The target is a DNA methylase adenine-specific domain-containing protein, possibly a single domain of it.

Target sequence: MKRDFALIKPNAETGEHEVMTITLFDNPTEADMAARAIYGATAYAKESSQYDVQLPAIVKEGTFYNYKMKELRGEDGKLSFVRVGETPAEYIPTPAEQIAELKKRNEELEEVLDQLVLKSLGGA

Starting nanobody, numbered sequentially along the chain: EVQLVESGGGQVETGGSLRLSCQASGSFSPDSPLAWFRQRPGKEREFVATIAQDGDSTTYGSSVKGRFTISRDNAKSTVYLQMNSLKPEDTAVYYCYAYWQDGESWGQGTQVTVSS

Predicted structure:
């Protein structure tokens, strides 16, 4: 099935790998070919379906980062936005991963409950 | 600044054909890469086709490969999408997209409706 891919263009002046657009593709090979056709030979695609990528964004060391933006109010009262940093895009767990985490937490809560019951019986 | 104007959308029966046009104007290099994307009802935007600057390198989404053909006429700053053997799942708003040195532009879209 189709998945979200980020099309990424390295910026020769800054060295940053900029996310240009995110859209659905059938497979990574088609996404790579589209990236190169649109943005040039150094461009590539990276699947983004499991990350909360919010443009403007970059890829750094194989990881998506979203810009941190700060709102500034100019002398004329106009709003502007400046980049003050970046933060890793949050991972979006699969349903299977979410179920496994909930099972783990449930087991941990049952252990805590067992300890509380034992404490109540012993310490009353 | 580049402006893109799509045309050629409309209604057609299953198995029919349409040809979309995307004309670029403004500070646009006529050789710049152009692409088509589409958004089907209730779906996210998806890739359809792109043609590289040299006009020789084309890329298609697998759902349209063999049925759609992208081409360009650089003298007119126009890219075409010939859509053959249309299916109801091709119903969507089709968007033209251009990227150039320091900018990008999206067209406003043209509706294609394929009826049974």
């Amino acid at each position: 099935m189709k998945r979200d891919f980020a099309l990424i263009k390295p910026n020769a002046e800054t060295g940053e790998h900029e996310v240009m657009t995110i859209t659905l593709f059938d497979n990574p090979t088609e996404a790579d070919m589209a990236a190169r056709a649109i943005y040039g030979a150094t461009a590539y695609a990276k699947e983004s379906s499991q990350y909360d990528v919010q443009l403007p964004a970059i890829v750094k060391e194989g990881t998506f980062y979203n810009y941190k933006m700060k709102e500034l109010r100019g002398e004329d009262g106009k709003l502007s936005f400046v980049r003050v940093g970046e933060t890793p895009a949050e991972y979006i767990p699969t349903p299977a991963e979410q179920i496994a985490e909930l099972k783990k937490r449930n087991e941990e809560l049952e252990e805590v409950l067992d300890q509380l019951v034992l404490k109540s019986l012993g310490g009353a | 600044e580049v402006q893109l104007v799509e045309s050629g959308g409309g209604q057609v029966e299953t198995g029919g054909s349409l040809r979309l046009s995307c004309q670029a104007s403004g500070s646009f290099s006529p050789d710049s890469p152009l692409a088509w994307f589409r958004q089907r009802p209730g779906k996210e935007r998806e890739f359809v086709a792109t043609i590289a600057q040299d006009g020789d390198s084309t890329t298609y989404g697998s759902s349209v490969k063999g049925r759609f053909t992208i081409s360009r006429d650089n003298a007119k700053s126009t890219v075409y999408l010939q859509m053959n053997s249309l299916k109801p799942e091709d119903t969507a708003v089709y968007y033209c997209y251009a990227y150039w040195q320091d900018g990008e532009s999206w067209g406003q879209g043209t509706q294609v409706t394929v009826s049974s």

All structures and binding outcomes here come from computation, not measurement.

The starting nanobody is the template for the first design, which swaps T50E in CDR2 and Y99M in CDR3. T50 rests against the target's helical residue I38, and Y99 against its K9, M20 and Y39. Predicted affinity decreases sharply, and no reliable binding pose emerges. A charge beside a hydrophobic side chain and the loss of a broad ring are both plausible causes.

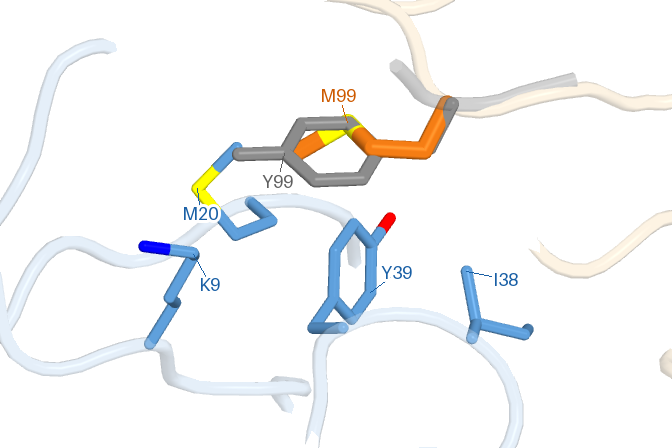
Y99M laid onto the template's pose near target K9, M20, I38 and Y39, with the old side chain gray, the new one orange and the target's residues blue. Dashes in these pictures mark polar contacts in a single prediction; the text goes by what most predictions agree on, which may be fewer bonds.

The next design makes two CDR3 swaps, Y97F and E104Q. Y97 lies against target I38 and Y39 and hydrogen-bonds to the latter, while E104 only grazes target M20. This is a better predicted binder and becomes the template. F97 keeps the I38 contact, and Q104 now hydrogen-bonds to Y39 and the M20 backbone. Nearby, the binder's Y99 gains contact with I38 as its A35 loses it. Unlike a carboxylate, an amide can donate hydrogen bonds as well as accept them, which may help here, though the two swaps cannot be credited separately.

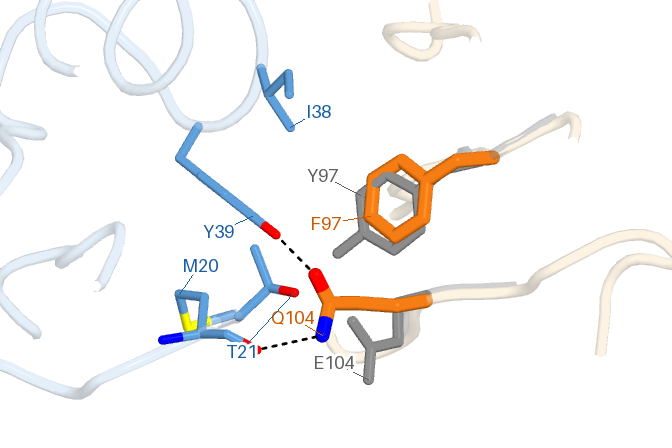
Y97F and E104Q with target M20, T21, I38 and Y39.

T50V and T59I replace two CDR2 threonines that touch the target helix, at I38 and M33 respectively. Predicted affinity increases, and both swaps join the template. V50 contacts A37 as well as I38, and I59 stays on M33. This face of the helix is largely nonpolar, so exchanging hydroxyl groups for hydrocarbon probably suits it.

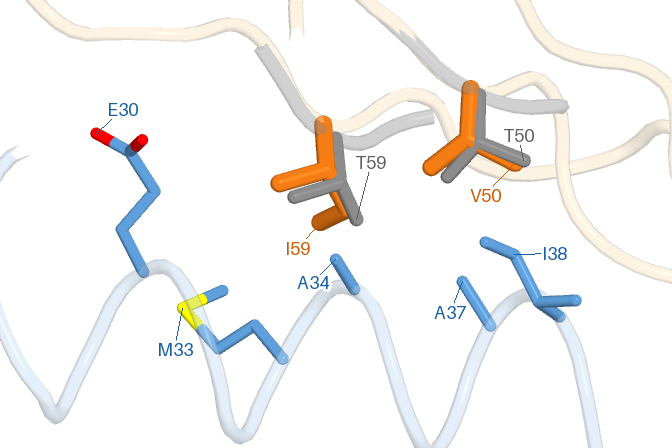
T50V and T59I with target E30, M33, A34, A37 and I38.

P33R in CDR1 is paired with Y99N. The proline sits against target I38, and the tyrosine now spans target K9, I38 and Y39. The design comes out behind in the prediction. R33 still touches I38, while N99 hydrogen-bonds to the I38 backbone and keeps Y39 but loses K9. The new bond may be poor compensation for a ring's surface, although the arginine could also be responsible.

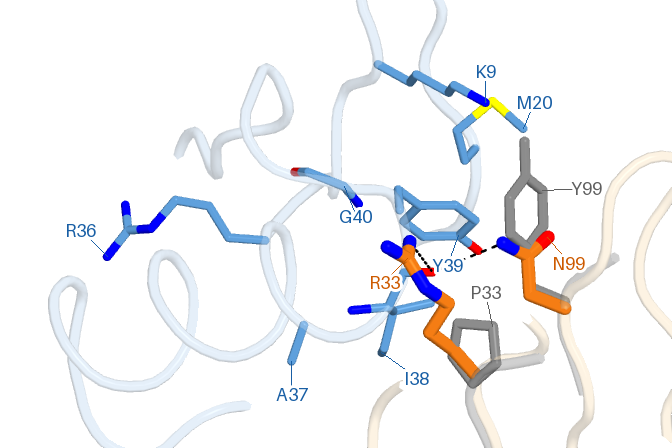
P33R and Y99N near target K9, A37, I38 and Y39.

V50I and F97A alter two residues that meet target I38, with V50 also touching A37. Predicted affinity is far lower, and the model finds no convincing pose. Isoleucine may crowd the helix, alanine may leave a hollow where the ring was, or both.

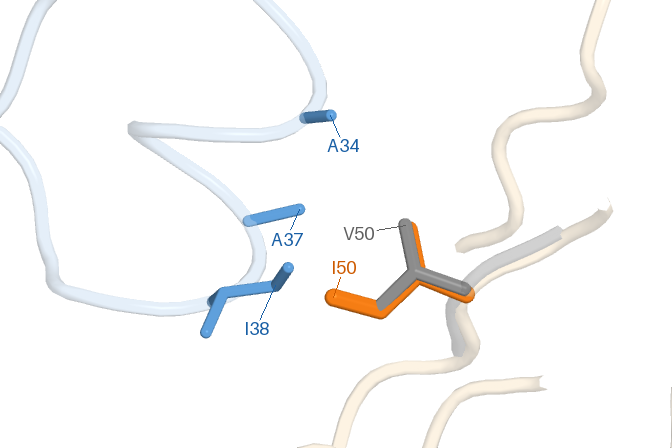
V50I laid onto the template's pose, with target A34, A37 and I38.

F97L and Y99L put leucine in place of the two CDR3 rings, one lying on target I38 and the other across K9, I38 and Y39. The result is a much poorer predicted binder. L97 only brushes I38 and Y39, and L99 no longer reaches K9. Elsewhere the binder's F37 gains I38, but its F47 loses target E30 and its A52 loses target A37. Hydrophobicity alone seems insufficient here, and the reach and flat shape of the rings probably matter.

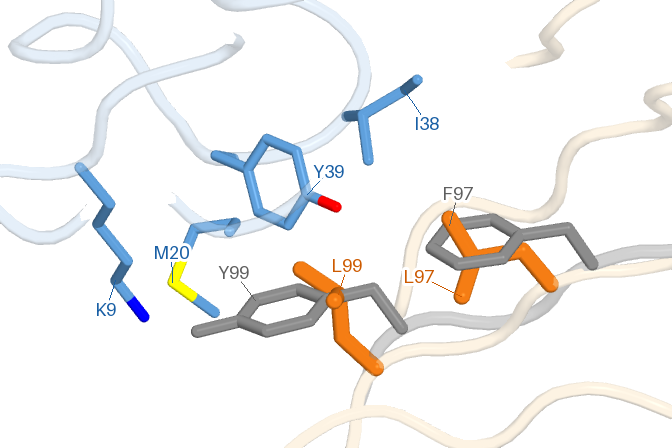
F97L and Y99L with target K9, M20, I38 and Y39.

Another design combines F97I, at the contact with target I38, and Q104D, at the hydrogen bonds to target Y39 and the M20 backbone. Predicted affinity decreases greatly. Neither new residue holds a steady contact, and the binder's Y99 loses target K9. A new salt bridge from binder E46 to target K2 does not make up the difference. Both replacements may be too short to reach their partners, and aspartate also brings a charge.

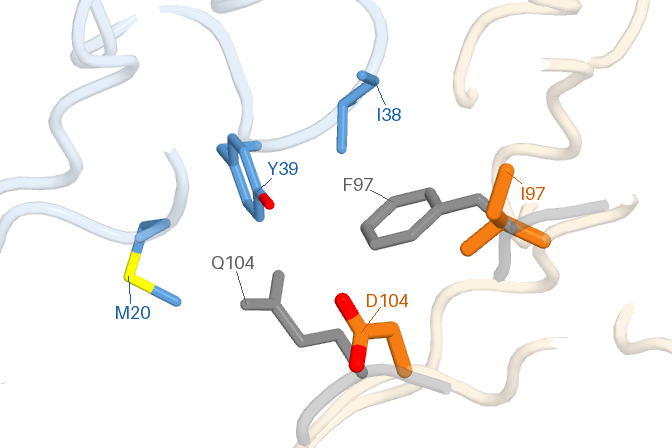
F97I and Q104D with target M20, I38 and Y39.

D56G in CDR2 and W100E in CDR3 change residues that have no lasting contact with the target. Predicted affinity is about the same, and the template is kept. Neither replacement engages the target, although the binder's Y99 adds contact with M20 and its Q104 settles against Y39. These positions appear to lie outside the binding surface.

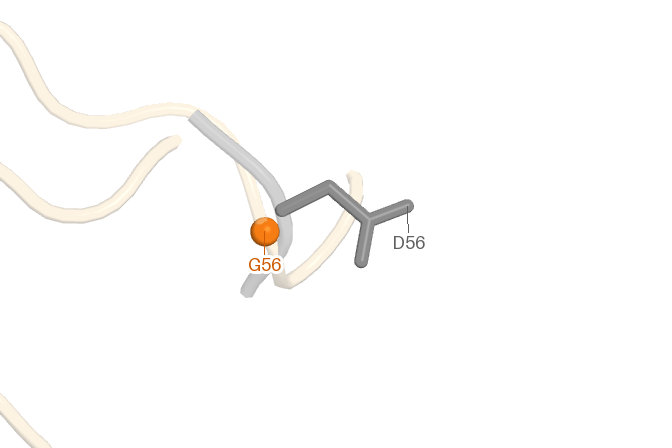
D56G, with no target residue close enough to be drawn.

F97M and Y99L again replace the ring on target I38 and the ring across K9, I38 and Y39. Predicted affinity is lower. M97 retains I38, while L99 touches only Y39. The loss is smaller than with leucine at both positions, and the two designs differ only at 97. Methionine's longer, flexible chain probably stands in for phenylalanine better than leucine does.

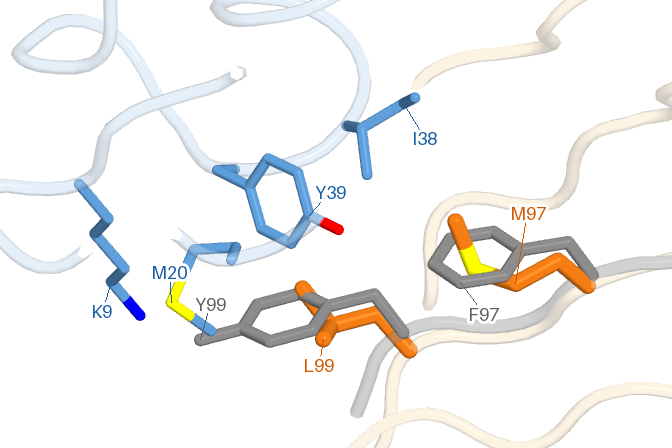
F97M and Y99L with target K9, M20, I38 and Y39.

V50T restores threonine where valine touches target A37 and I38, and D102G changes a CDR3 residue with no stable contact. The design finishes roughly level in the prediction and is not carried forward. T50 keeps I38 but loses A37, and G102 stays clear of the target. Threonine and valine are similar in shape, so size may count for more than polarity at 50. This also hints that I59 supplied much of the earlier CDR2 gain.

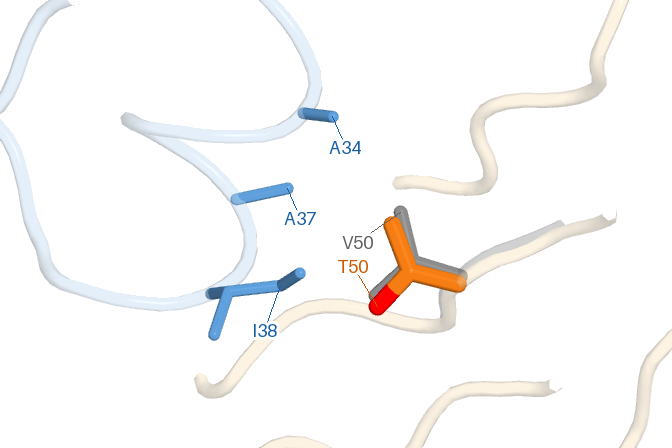
V50T with target A34, A37 and I38.

P33S replaces the proline beside target I38, and Y99F removes the hydroxyl from the ring spanning K9, I38 and Y39. Predicted affinity hardly moves, so the template stands. S33 touches I38 and hydrogen-bonds to its backbone, while F99 keeps the tyrosine's contacts. The ring at 99 appears to matter more than its hydroxyl.

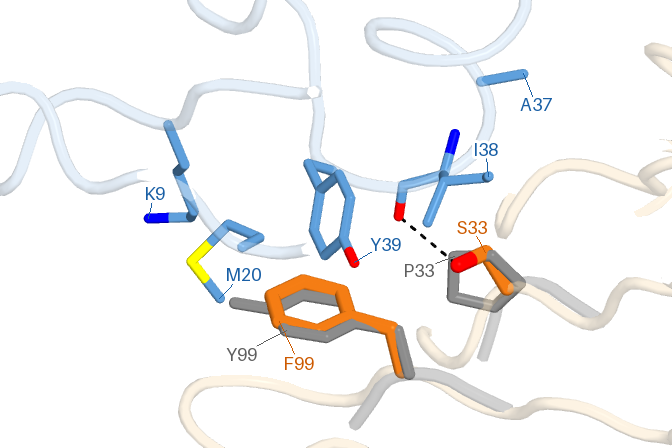
P33S and Y99F with target K9, M20, A37, I38 and Y39.

V50Y puts a ring where valine meets target A37 and I38, while Y99M takes one away from K9, I38 and Y39. This design falls far behind in the prediction, with no dependable pose. Tyrosine may be too bulky to fit against the helix. However, Y99M also appeared in an earlier design that lost its pose, so either swap could be the cause.

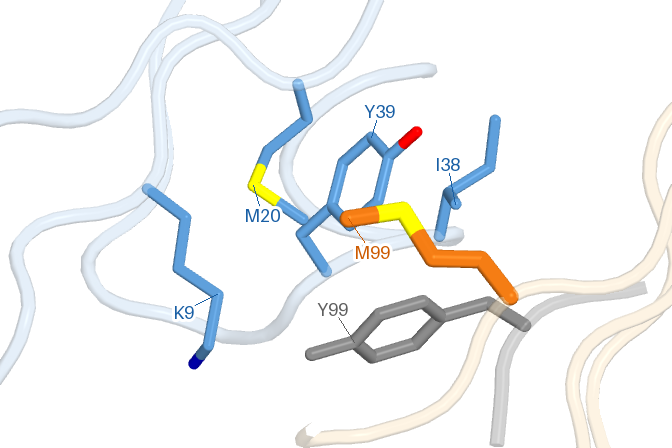
Y99M laid onto the template's pose, with target K9, M20, I38 and Y39.

P33A and Q104N trim the proline on target I38 and the glutamine bonded to target Y39 and the M20 backbone. Predicted affinity is essentially unchanged, and neither swap is adopted. A33 still touches I38, but the shorter N104 makes no steady contact. The glutamine's hydrogen bonds therefore seem dispensable. Its earlier arrival may have helped by removing a charge, or Y97F may have provided that gain.

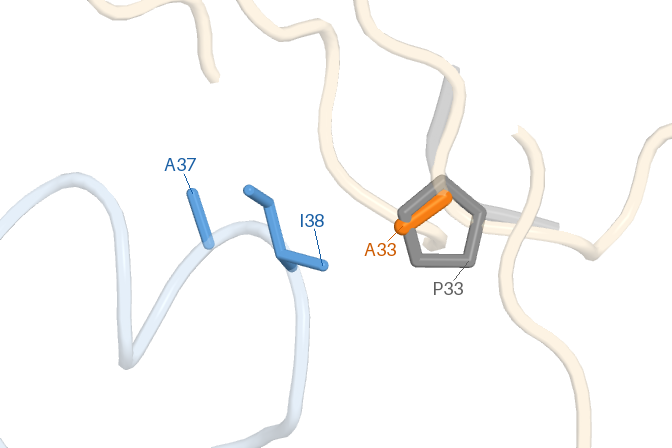
P33A with target A37 and I38.

L34F changes a CDR1 residue that makes no regular contact, alongside Y99F at the ring on target K9, I38 and Y39. The design is a comparable predicted binder, and the template remains. F34 does not engage the target, and F99 again preserves the tyrosine's contacts, supporting the idea that either ring serves.

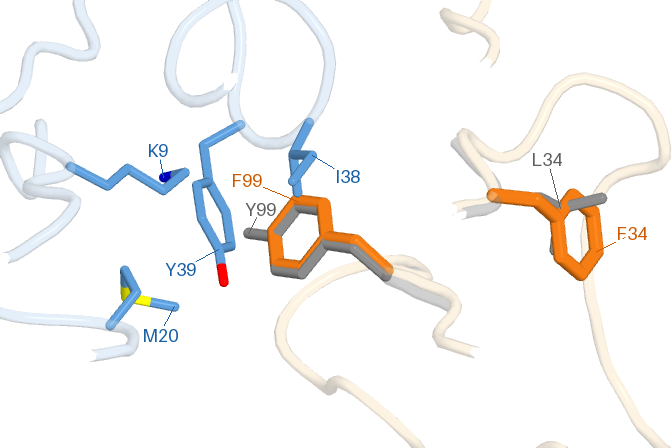
L34F and Y99F, with target K9, M20, I38 and Y39.

Y99F, at the same K9, I38 and Y39 patch of the target, is next combined with P33H, where proline touches I38. Predicted affinity drops steeply, and no pose can be trusted. Since F99 was tolerated in two other designs, histidine is the likelier cause. Its rigid ring may not fit a space that accepts proline, serine or alanine.

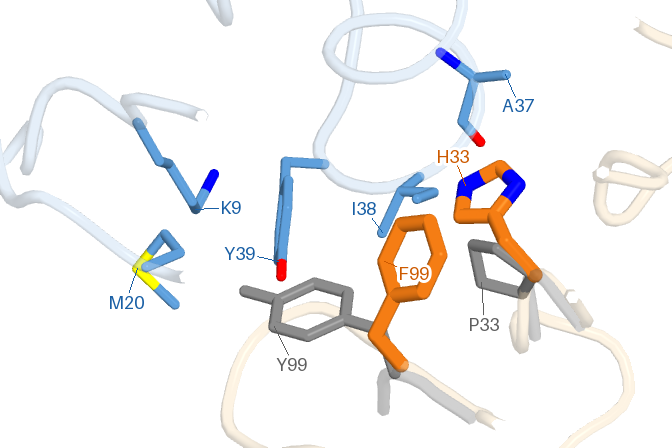
P33H and Y99F laid onto the template's pose, near target K9, A37, I38 and Y39.

Q53H changes a CDR2 residue that skims target A37, and Y99E puts an acid in place of the ring on K9, I38 and Y39. This is a poorer predicted binder. H53 makes only glancing contact with R36 and A37. E99 forms a salt bridge with K9 and still touches I38 and Y39, so the contacts alone do not explain the loss. One possibility is that stripping water from a carboxylate costs more than the salt bridge returns.

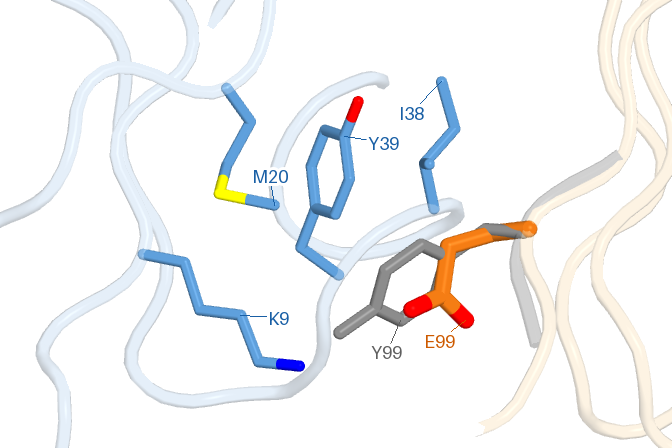
Y99E with target K9, M20, I38 and Y39.

V50F enlarges the residue on target A37 and I38, and F97Y returns a hydroxyl to the ring on I38. Predicted affinity is much lower, with no credible pose. Y97 was compatible with a bound pose in the starting nanobody, so suspicion falls mainly on F50, which probably has too little room against the helix.

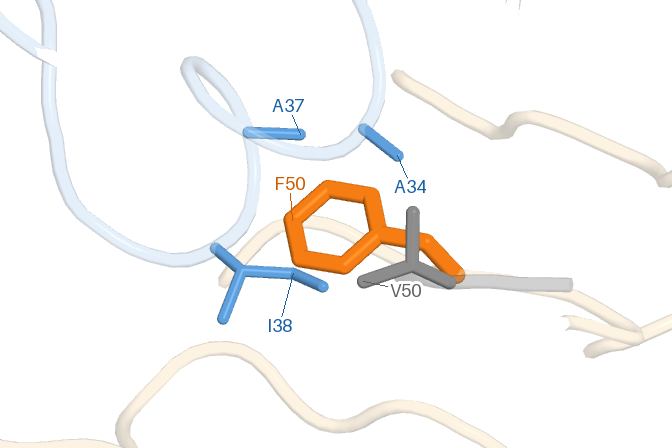
V50F laid onto the template's pose, with target A34, A37 and I38.

I59Q makes the contact with target M33 polar, while Q104V removes the amide bonded to target Y39 and the M20 backbone. The design comes out far behind in the prediction and has no well-defined pose. Because N104 gave up those bonds at little apparent cost, lost hydrophobic packing on M33 is a reasonable explanation. A poor fit of the branched valine at 104 is also possible.

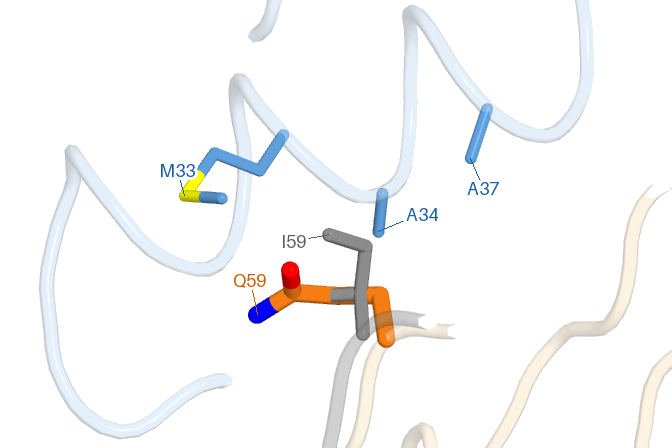
I59Q laid onto the template's pose, with target M33, A34 and A37.

P33V and V50G change two residues that touch target I38, the second also touching A37. Predicted affinity decreases markedly, and the model cannot place the binder reliably. Glycine removes the side chain that covered this part of the helix, and valine's branching may be awkward at 33. Their effects cannot be separated.

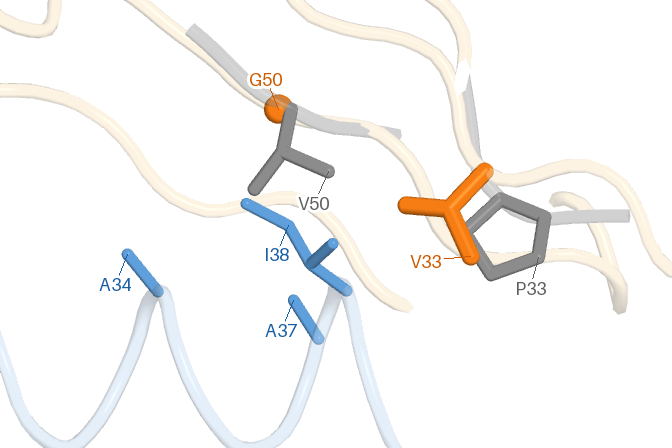
P33V and V50G laid onto the template's pose, with target A34, A37 and I38.

The best design overall carries T50V, T59I, Y97F and E104Q. It is a better predicted binder than the starting nanobody, and its modelled interface is moderately confident.

Final sequence: EVQLVESGGGQVETGGSLRLSCQASGSFSPDSPLAWFRQRPGKEREFVAVIAQDGDSTIYGSSVKGRFTISRDNAKSTVYLQMNSLKPEDTAVYYCFAYWQDGQSWGQGTQVTVSS

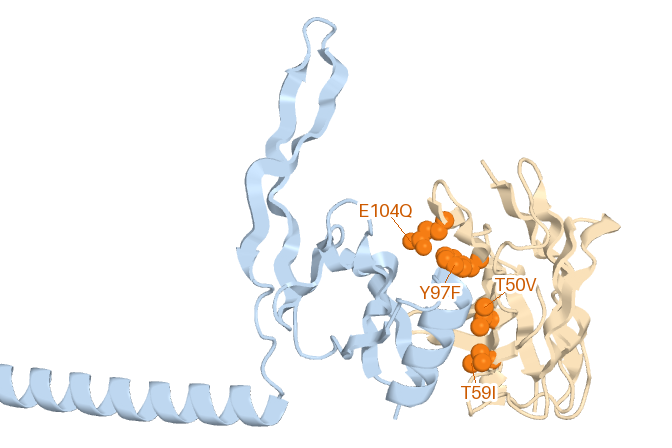
The whole final complex, with the target pale blue, the binder pale orange and the side chains that differ from the start as orange spheres.

The predictions favor close, mostly nonpolar coverage of the target helix from M33 to Y39, centered on I38. On the binder, this means aromatic rings at 97 and 99, with phenylalanine at 97 and either tyrosine or phenylalanine at 99. Position 50 suits a small branched residue, valine or threonine, and 59 suits isoleucine against target M33. Position 33 accepts proline, alanine or serine. A neutral amide serves at 104, although its hydrogen bonds appear optional.

The binder's framework supplies the rest of the modelled interface. R45 and F47 form backbone hydrogen bonds with the target strand at T23 and L24, F47 also rests on target F25, E30 and A34, and S62 bonds to target D26 and E30. These positions were not varied, so their side-chain preferences are unknown. Swaps at binder positions 34, 56, 100 and 102 made little predicted difference.

The predictions disfavor nonaromatic residues at 97 or 99, bulky residues at 33 or 50, and glycine or a charge at 50, though these swaps were tested in pairs and individual blame is uncertain. An added hydrogen bond or salt bridge did not rescue any design that gave up one of the two rings.